Designing an antibody Fv against a bacterial DUF3303 protein

Look first at an aspartate on one of the target's helices. In the starting model, it forms a salt bridge with an arginine of the antibody and hydrogen-bonds to a tyrosine. Our target is a bacterial DUF3303 domain-containing protein, and our binder is an antibody Fv.

The target sequence: MKFMINWTVHEDKRHEVLQTFGSMTPEDDAAQRGPSMTQIGRWHEPVSGTGVAIVEADSMDTVTAFLLNWNHVCDIEVTPVLDDAETRAVVQSLS

The starting design: VH: EVQLVESGGGLVQPGGSLRLSCAASGFNFRQNDMNWVRQAPGKGLEWVSYISDDGSTIYYADSVKGRFTISRDNAKNSLYLQMNSLRAEDTAVYYCAREATFISRYGPISILLYWGQGTLVTVSS VL: DIVMTQSPLSLPVTPGEPASISCRSSQSLLDSNGNILLDWYLQKPGQSPQLLIYLVSNLVSGVPDRFSGSGSGTDFTLKISRVEAEDVGVYYCMQNLDLITFGQGTRLEIK

Backbone model:
């Protein structure tokens, strides 16, 4: 399943979170995500401390367990999403 | 890619001295705490020493305290271990290891994530 | 120092069968924030140690899901649901609450 993650870093935590992310290598970041979640893409707006990621995981449980490490410093919204082909398949199945 | 390459190991007599180096690349060395861990032949892992990112905090295992000195040169991305008054029991493969910061629900934690390939120190007469 | 005690020290297994490794600490590994600072490493023959599991139960990326970790208090367990040939090596538990210490290691071998 694919999930869209939108976050906003808490105003009083913005500098701290940016410093932490800046010190992480891509390998550090990937290691912490674990084997059960794949990042399709991630985009940051670091001035306002916001961003969006698309991830793939077998269940919401996996995504939740990961994001609960972050919600003390961010407000986070998670939305299940479909890509183009998945959306077309669902619409076609209704006929 | 994170790389840690140890060097300076070799054969040394008891009472002698040796200086190990660890060359770091692929990460911002000056923002990461570093450790030395050793492994005697056929034995388990033993932590040796820790140094903070700015060098202000240093710890040693009791077995090496007063004989070994950890240091770092952040301009050269290098970690060092000066080993003096070497003993037969110091014979081991010496690894440098980088701490990574992971975020948990209870705040940041340090993880010994990356290890070099090690350098062998043999203390023998 | 916090003493870390592993059992068994030698673990011969048949491929495809489960394996279980125990680690006991001489005191609680709970830090003041609520983290339990217990990690598991694998050292494959001729290689450096590699992190498998951090904070008791969290798998590092690239580690197969046949590995799991559990525990509380002072008693911790690493399990492999179906051992494969590539799992051969020495497994260490490690605490990082006070000056790092490792368990003695558990040598997993295919018989």
């Amino acid at each position: 399943m694919k999930f869209m993650i939108n976050w906003t870093v808490h105003e009083d935590k913005r500098h701290e979170v940016l410093q932490t992310f800046g010190s992480m290598t891509p390998e550090d970041d990937a290691a912490q995500r674990g084997p059960s979640m794949t990042q399709i893409g991630r985009w940051h707006e670091p001035v306002s401390g916001t961003g969006v990621a698309i991830v793939e995981a077998d269940s919401m449980d996996t995504v939740t367990a990961f994001l609960l490490n972050w919600n003390h410093v961010c407000d986070i919204e998670v939305t299940p999403v479909l890509d183009d082909a998945e959306t077309r398949a669902v619409v076609q199945s209704l006929s | 890619e994170v790389q840690l390459v140890e060097s300076g190991g070799g054969l040394v007599q008891p009472g002698g001295s040796l200086r190990l180096s660890c060359a770091a690349s692929g990460f911002n060395f000056r923002q990461n705490d570093m450790n030395w861990v050793r492994q005697a032949p056929g034995k388990g892992l033993e932590w040796v020493s820790y140094i903070s990112d700015d060098g202000s905090t240093i710890y040693y295992a009791d077995s090496v305290k007063g004989r070994f000195t950890i240091s770092r040169d952040n301009a050269k991305n290098s970690l060092y271990l000066q080993m003096n008054s070497l003993r037969a029991e110091d014979t081991a493969v010496y690894y440098c290891a980088r701490e990574a910061t992971f975020i948990s629900r209870y705040g940041p934690i340090s993880i010994l994530l990356y290890w070099g390939q090690g350098t062998l120190v043999t203390v023998s007469s | 120092d916090i003493v870390m005690t592993q059992s068994p020290l030698s673990l011969p297994v048949t491929p495809g069968e489960p394996a279980s490794i125990s680690c006991r600490s001489s005191q609680s590994l709970l830090d003041s924030n609520g983290n339990i600072l217990l990690d598991w490493y694998l050292q494959k023959p001729g290689q450096s140690p590699q992190l498998l599991i951090y904070l008791v139960s969290n798998l590092v990326s690239g580690v197969p899901d046949r590995f799991s970790g559990s525990g509380s208090g002072t008693d911790f367990t690493l399990k492999i649901s179906r051992v494969e040939a590539e799992d051969v090596g020495v497994y260490y538990c490690m605490q990082n609450l006070d000056l790092i210490t490792f368990g003695q290691g558990t040598r997993l071998e295919i018989k």

That aspartate is Asp28. Numbering runs sequentially along each chain, rather than by an antibody convention. Structures and effects alike are computed, not measured, with each outcome reflecting how two predicted interfaces compare. Every step mutates the reference, meaning the best design so far.

Step 1. We begin in CDR-H3 with heavy-chain I103M. The isoleucine rests against target Thr20 and Trp70, and its backbone hydrogen-bonds to Gln32. Predicted affinity rises, and this becomes the reference. Methionine keeps the Trp70 and Gln32 contacts but leaves Thr20, while heavy-chain Ser104 gains a backbone hydrogen bond to target His72. An unbranched, flexible side chain may let the loop settle better.

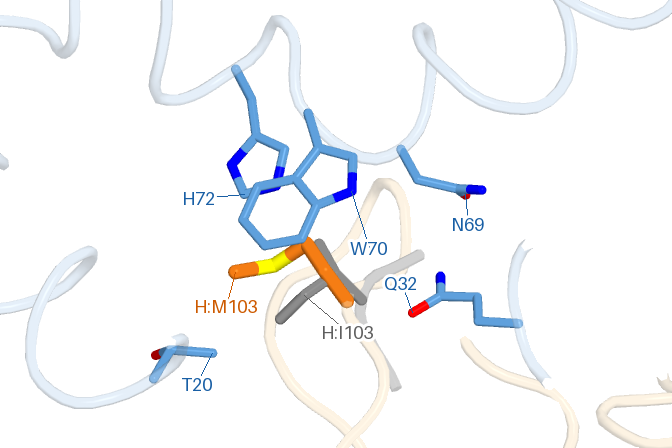
Heavy-chain I103M near target Thr20, Gln32, Trp70 and His72, with the old side chain gray, the new one orange and target residues blue. The close-ups each come from a single predicted structure, whose polar contacts are dashed; a bond that most other predictions lack is treated as absent in the text.

Step 2. Next come heavy-chain R105H and G107T, with light-chain L59M in CDR-L2. Arg105 bonds through its backbone to target Asn69, Gly107 grazes target His72, and Leu59 lies against target Pro35. The variant scores far below the reference and is dropped. It cannot be placed reliably on the target, so we have no contacts to explain why.

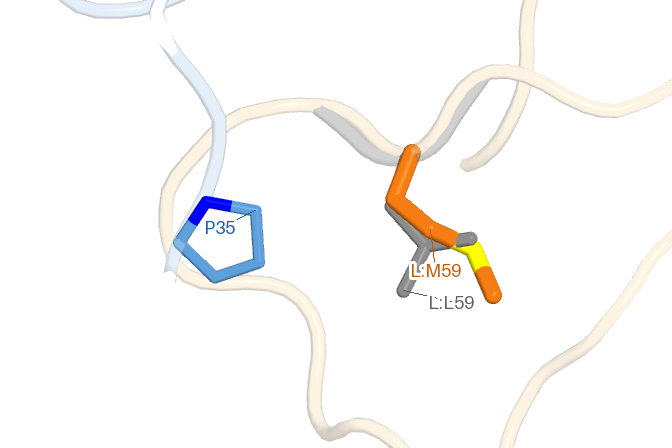
Light-chain L59M beside target Pro35, with the variant laid onto the earlier design's pose.

Step 3. Now heavy-chain R105H is paired with heavy-chain F102Q. Arg105 has its backbone bond to target Asn69, and the phenylalanine covers target Asp28, Ala31 and Gln32. Predicted affinity falls, and the reference stands. His105 keeps the backbone bond, and glutamine hydrogen-bonds to the target backbone at Asp28 and Gln32. However, heavy-chain Ser104 and Tyr114 and light-chain Tyr54 lose hydrogen bonds. The new polar contacts may not repay those losses and the missing ring.

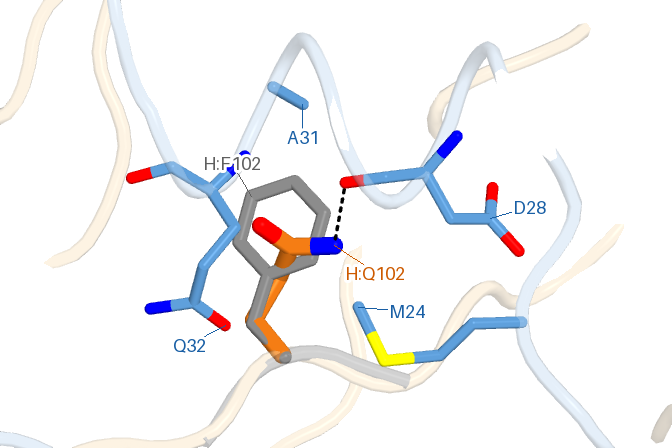
Heavy-chain F102Q among target Met24, Asp28, Ala31 and Gln32.

Step 4. Take heavy-chain T101I and P108K, both in CDR-H3. The threonine only skims target Thr20, Ser23 and Met24, and the proline has no lasting contact. The pair is computed to be favorable, and we carry both forward. Isoleucine remains peripheral, whereas lysine lies along target Glu16 and Thr20 and hydrogen-bonds to the latter. A positive charge near glutamate plausibly helps, though neither mutation is tested alone.

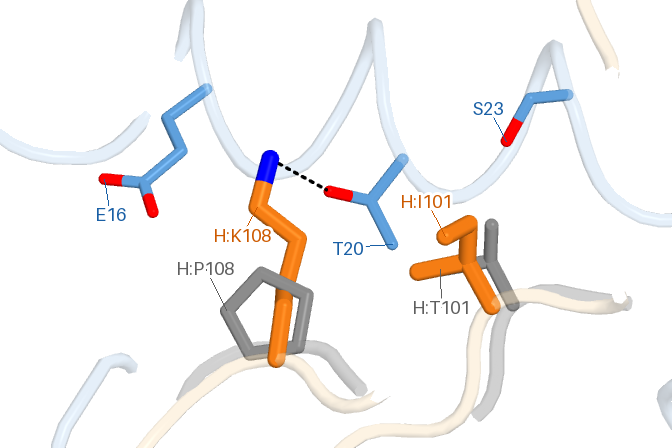
Heavy-chain P108K and T101I with target Glu16, Thr20 and Ser23.

Step 5. Over in CDR-H1, heavy-chain N32H replaces an asparagine that just brushes target Ser23. Predicted affinity is essentially unchanged, so the mutation is not kept. Histidine does hydrogen-bond to the Ser23 backbone, but such a bond may be worth little more than the bonds to water it replaces.

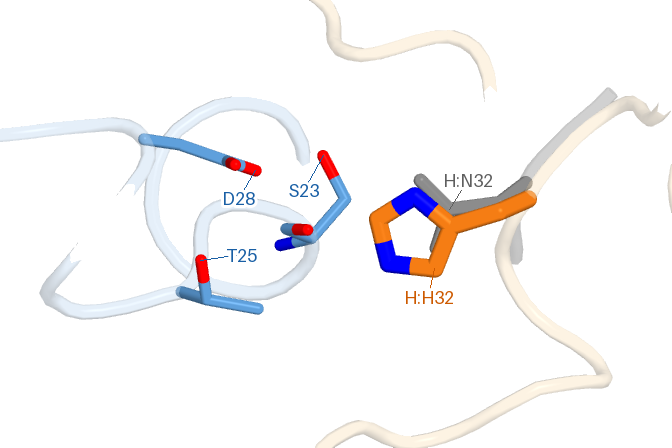
Heavy-chain N32H near target Ser23, Thr25 and Asp28.

Step 6. Heavy-chain F102Y adds a hydroxyl to the ring that sits on target Ala31 and Gln32. This scores below the reference, and we set it aside. Tyrosine keeps those contacts and reaches target Asp28, while light-chain Ser61 loses its hydrogen bond to the backbone of target Gly34. Together with the glutamine variant, this suggests that the position prefers a nonpolar side chain.

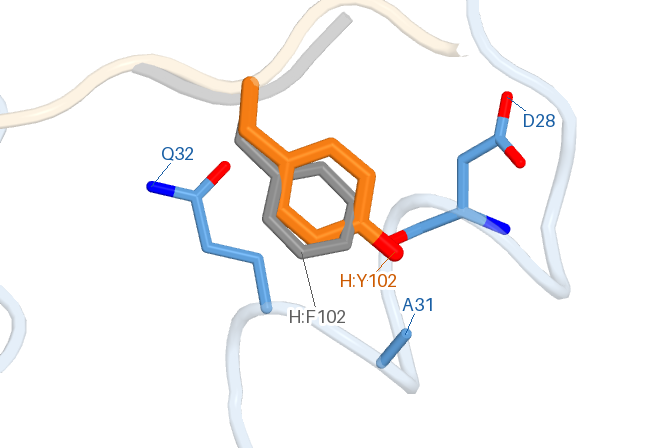
Heavy-chain F102Y with target Asp28, Ala31 and Gln32.

Step 7. Here we combine heavy-chain S104D with light-chain Y54I, a framework mutation. The serine's backbone bonds to target His72, and the tyrosine bonds to the backbone of target Gln32. Predicted affinity falls sharply, and neither is retained. Aspartate preserves the His72 bond, but isoleucine loses touch with the target, and light-chain Ser61 loses its Gly34 bond. Weaker light-chain contact could be responsible, as could extra negative charge near an acidic site.

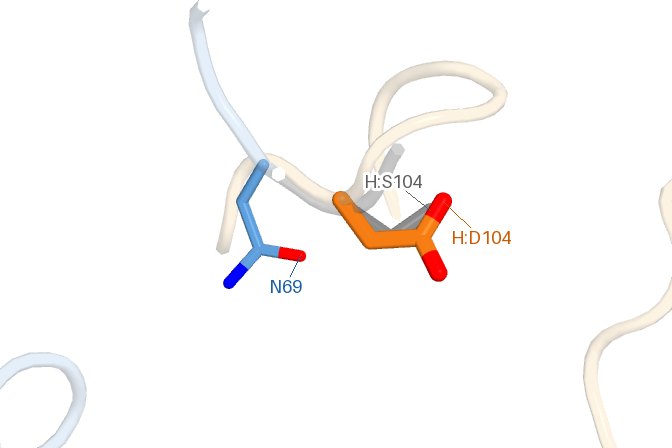
Heavy-chain S104D beside target Asn69.

Step 8. Consider heavy-chain L113E with light-chain L59I. The first leucine, in CDR-H3, contacts target Ala31, and the second contacts target Pro35. The combination is computed to be strongly unfavorable and is discarded. Isoleucine still meets Pro35, but glutamate sits close to target Asp28, and heavy-chain Lys108 comes off target Glu16. Repulsion between like charges is the likeliest explanation, although this pair does not isolate it.

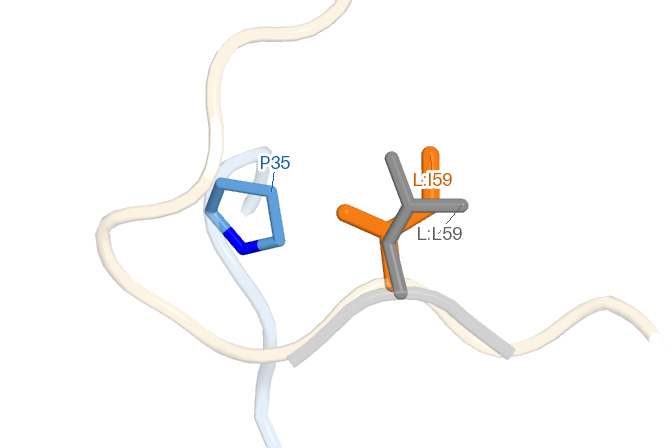
Light-chain L59I next to target Pro35.

Step 9. Light-chain I36T alters a CDR-L1 residue with no persistent target contact. The variant scores about level with the reference, which stays in place. Threonine does not engage the target either, presumably why the swap matters so little.

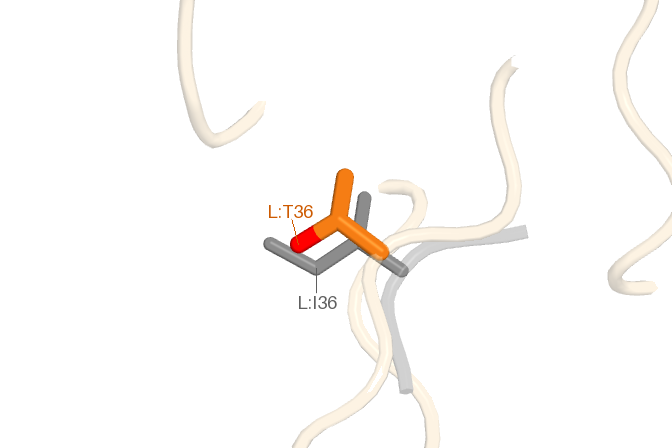
Light-chain I36T, with no target residue close enough to draw.

Step 10. We now try heavy-chain L113I and Y114L with light-chain S61I. Leu113 touches target Ala31. Tyr114 leans on target Glu27 and hydrogen-bonds to Asp28 and to the backbone of both. Ser61, in CDR-L2, touches target Gly34 and bonds to its backbone. Predicted affinity falls, so we keep the reference. Ile61 nestles against target Ala30, Ala31 and Gly34, but Ile113 hardly reaches the target and Leu114 disengages. Heavy-chain Ser104 and Lys108 also lose hydrogen bonds. The added nonpolar contact apparently cannot make up the difference.

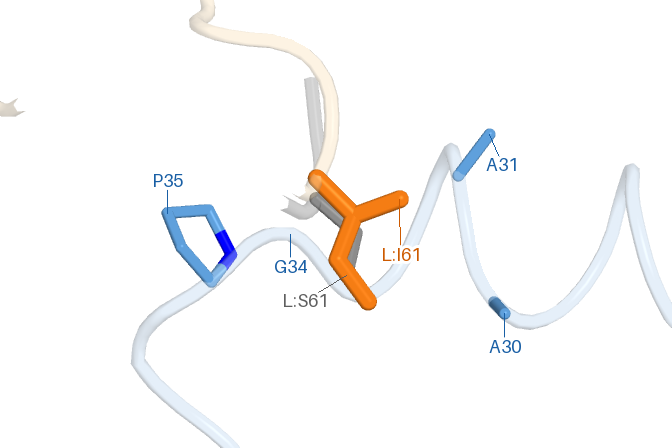
Light-chain S61I among target Ala30, Ala31, Gly34 and Pro35.

Step 11. Heavy-chain Y114E changes only that CDR-H3 tyrosine, the partner of target Glu27 and Asp28. The mutation is computed to be unfavorable and is left behind. The tyrosine's contacts give way to a negative charge near Asp28, and heavy-chain Lys108 loses its contact with target Glu16 and its bond to Thr20. Both the missing tyrosine and repulsion probably contribute.

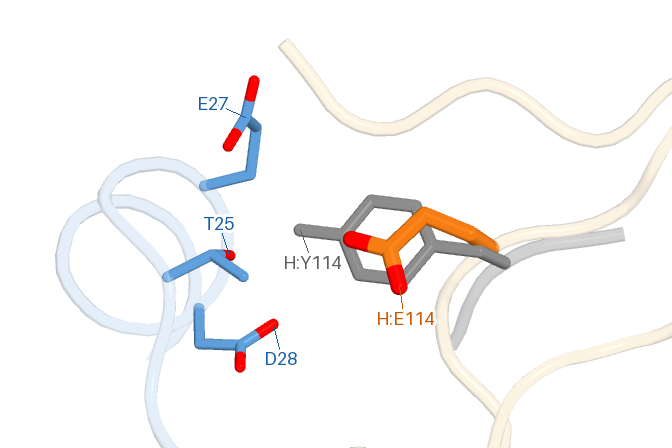
Heavy-chain Y114E near target Thr25, Glu27 and Asp28.

Step 12. Back in CDR-H1, we make heavy-chain F29L, Q31K and N32H. Phe29 has no stable target contact, Gln31 rests on target Ser23, and Asn32 grazes it. This scores above the reference and replaces it. Neither Leu29 nor Lys31 holds the target, and His32 only skims target Ser23, Thr25 and Asp28. Light-chain Ser61 gains a bond to the backbone of target Ala30, while heavy-chain Lys108 loses its Thr20 bond. These contacts do not clearly explain the gain. Since N32H alone made no real difference, the other mutations or the combination presumably matter.

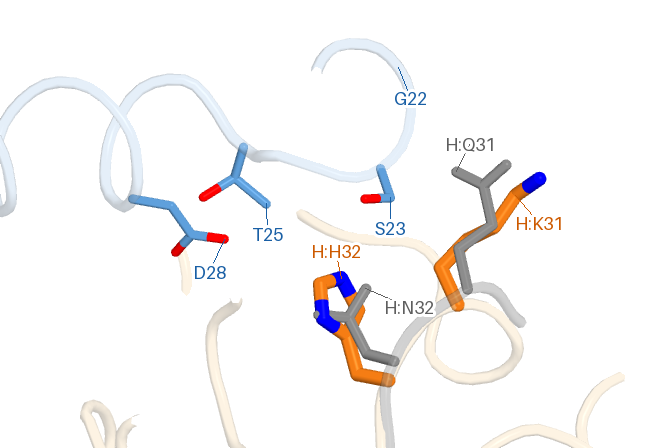
Heavy-chain N32H and Q31K with target Gly22, Ser23, Thr25 and Asp28.

Step 13. Heavy-chain M103T and K108Y come with light-chain Y54H. Met103 touches target Trp70 and bonds through its backbone to Gln32, Lys108 lies on target Thr20, and Tyr54 now only brushes target Gln32. Predicted affinity falls steeply, and the reference holds. Yet Thr103 adds a bond to Gln32 and contact with target Asn69, and Tyr108 bonds to target Glu16, while His54 makes no lasting contact. The contacts leave so large a drop unexplained.

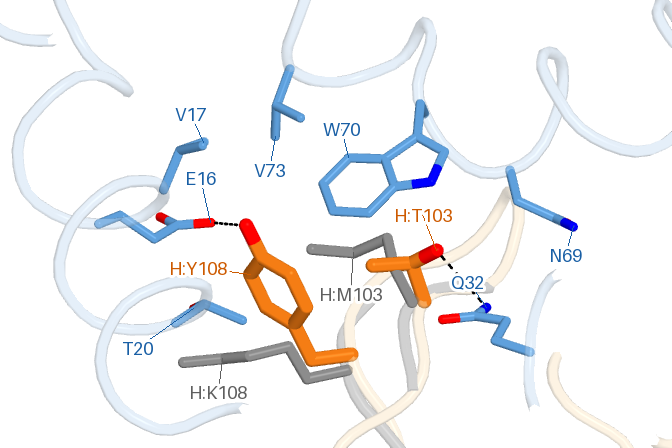
Heavy-chain M103T and K108Y amid target Glu16, Thr20, Gln32, Asn69 and Trp70.

Step 14. Heavy-chain I101Y and S104Y put two more rings into CDR-H3. The isoleucine lightly touches target Thr20 and Met24, and the serine's backbone bonds to target His72. The result scores far below the reference and is not adopted. Both tyrosines make only glancing contact. His72 bonds instead to the backbone of heavy-chain Arg105 and Gly107, and light-chain Ser61 loses its Ala30 bond. The extra bulk may push the loop into a less suitable shape.

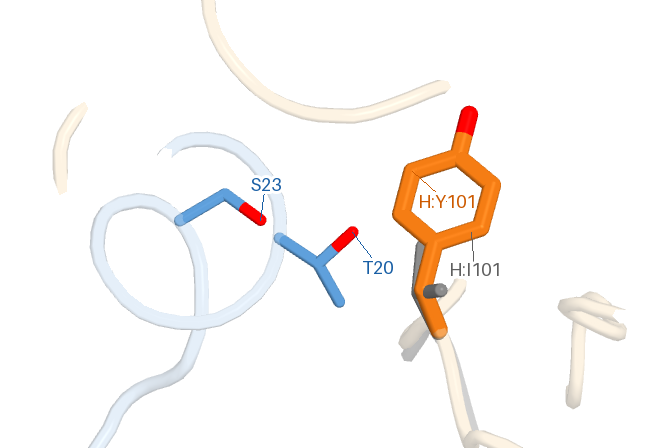
Heavy-chain I101Y beside target Thr20 and Ser23.

Step 15. Light-chain Y54R replaces the framework tyrosine that grazes target Gln32. Predicted affinity falls, leaving the reference unchanged. Arginine touches Gln32 just as lightly. Heavy-chain Lys108 regains its Thr20 bond, but heavy-chain Ala100 leaves target Asp28, and heavy-chain Tyr114 and light-chain Ser61 lose bonds to the target backbone. The tyrosine may help by positioning its neighbors.

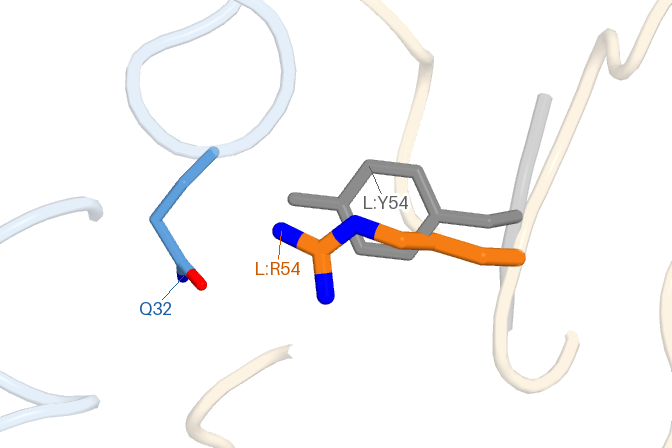
Light-chain Y54R next to target Gln32.

The best design overall is the reference from step 12. It carries heavy-chain F29L, Q31K, N32H, T101I, I103M and P108K, with the light chain unchanged. Its predicted affinity is far above that of the start, and its modelled interface is moderately confident.

The final sequence: VH: EVQLVESGGGLVQPGGSLRLSCAASGFNLRKHDMNWVRQAPGKGLEWVSYISDDGSTIYYADSVKGRFTISRDNAKNSLYLQMNSLRAEDTAVYYCAREAIFMSRYGKISILLYWGQGTLVTVSS VL: DIVMTQSPLSLPVTPGEPASISCRSSQSLLDSNGNILLDWYLQKPGQSPQLLIYLVSNLVSGVPDRFSGSGSGTDFTLKISRVEAEDVGVYYCMQNLDLITFGQGTRLEIK

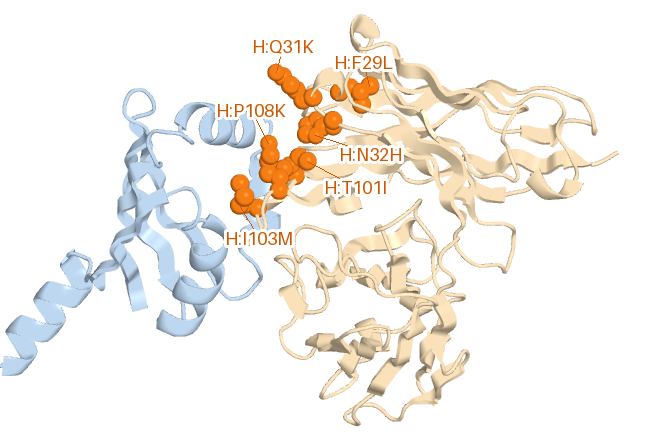
The whole final complex, with the target pale blue, the binder pale orange and side chains that differ from the start as orange spheres.

So what does this target want? Around target Asp28 and Ala31, the predictions favor a binder that retains heavy-chain Tyr114 for hydrogen bonding and heavy-chain Phe102 and Leu113 for nonpolar contact, alongside the salt bridge from heavy-chain Arg98, which is never varied. Against target Trp70, they prefer methionine to isoleucine at heavy-chain 103, in a stretch whose backbone bonds to target Gln32, His72 and Asn69. They also favor heavy-chain Ile101 and Lys108 as a pair, with the lysine on target Thr20, and the CDR-H1 mutations as a group. The favored light chain keeps Tyr54, Leu59 and Ser61 facing the target's stretch from Ala30 to Pro35.

The predictions argue against acidic side chains near target Asp28, polar groups at heavy-chain 102, bulky rings at heavy-chain 101 and 104 together, and replacing light-chain Tyr54. Extra hydrogen bonds alone are a poor guide here, so judge each mutation by what happens across the whole modelled interface.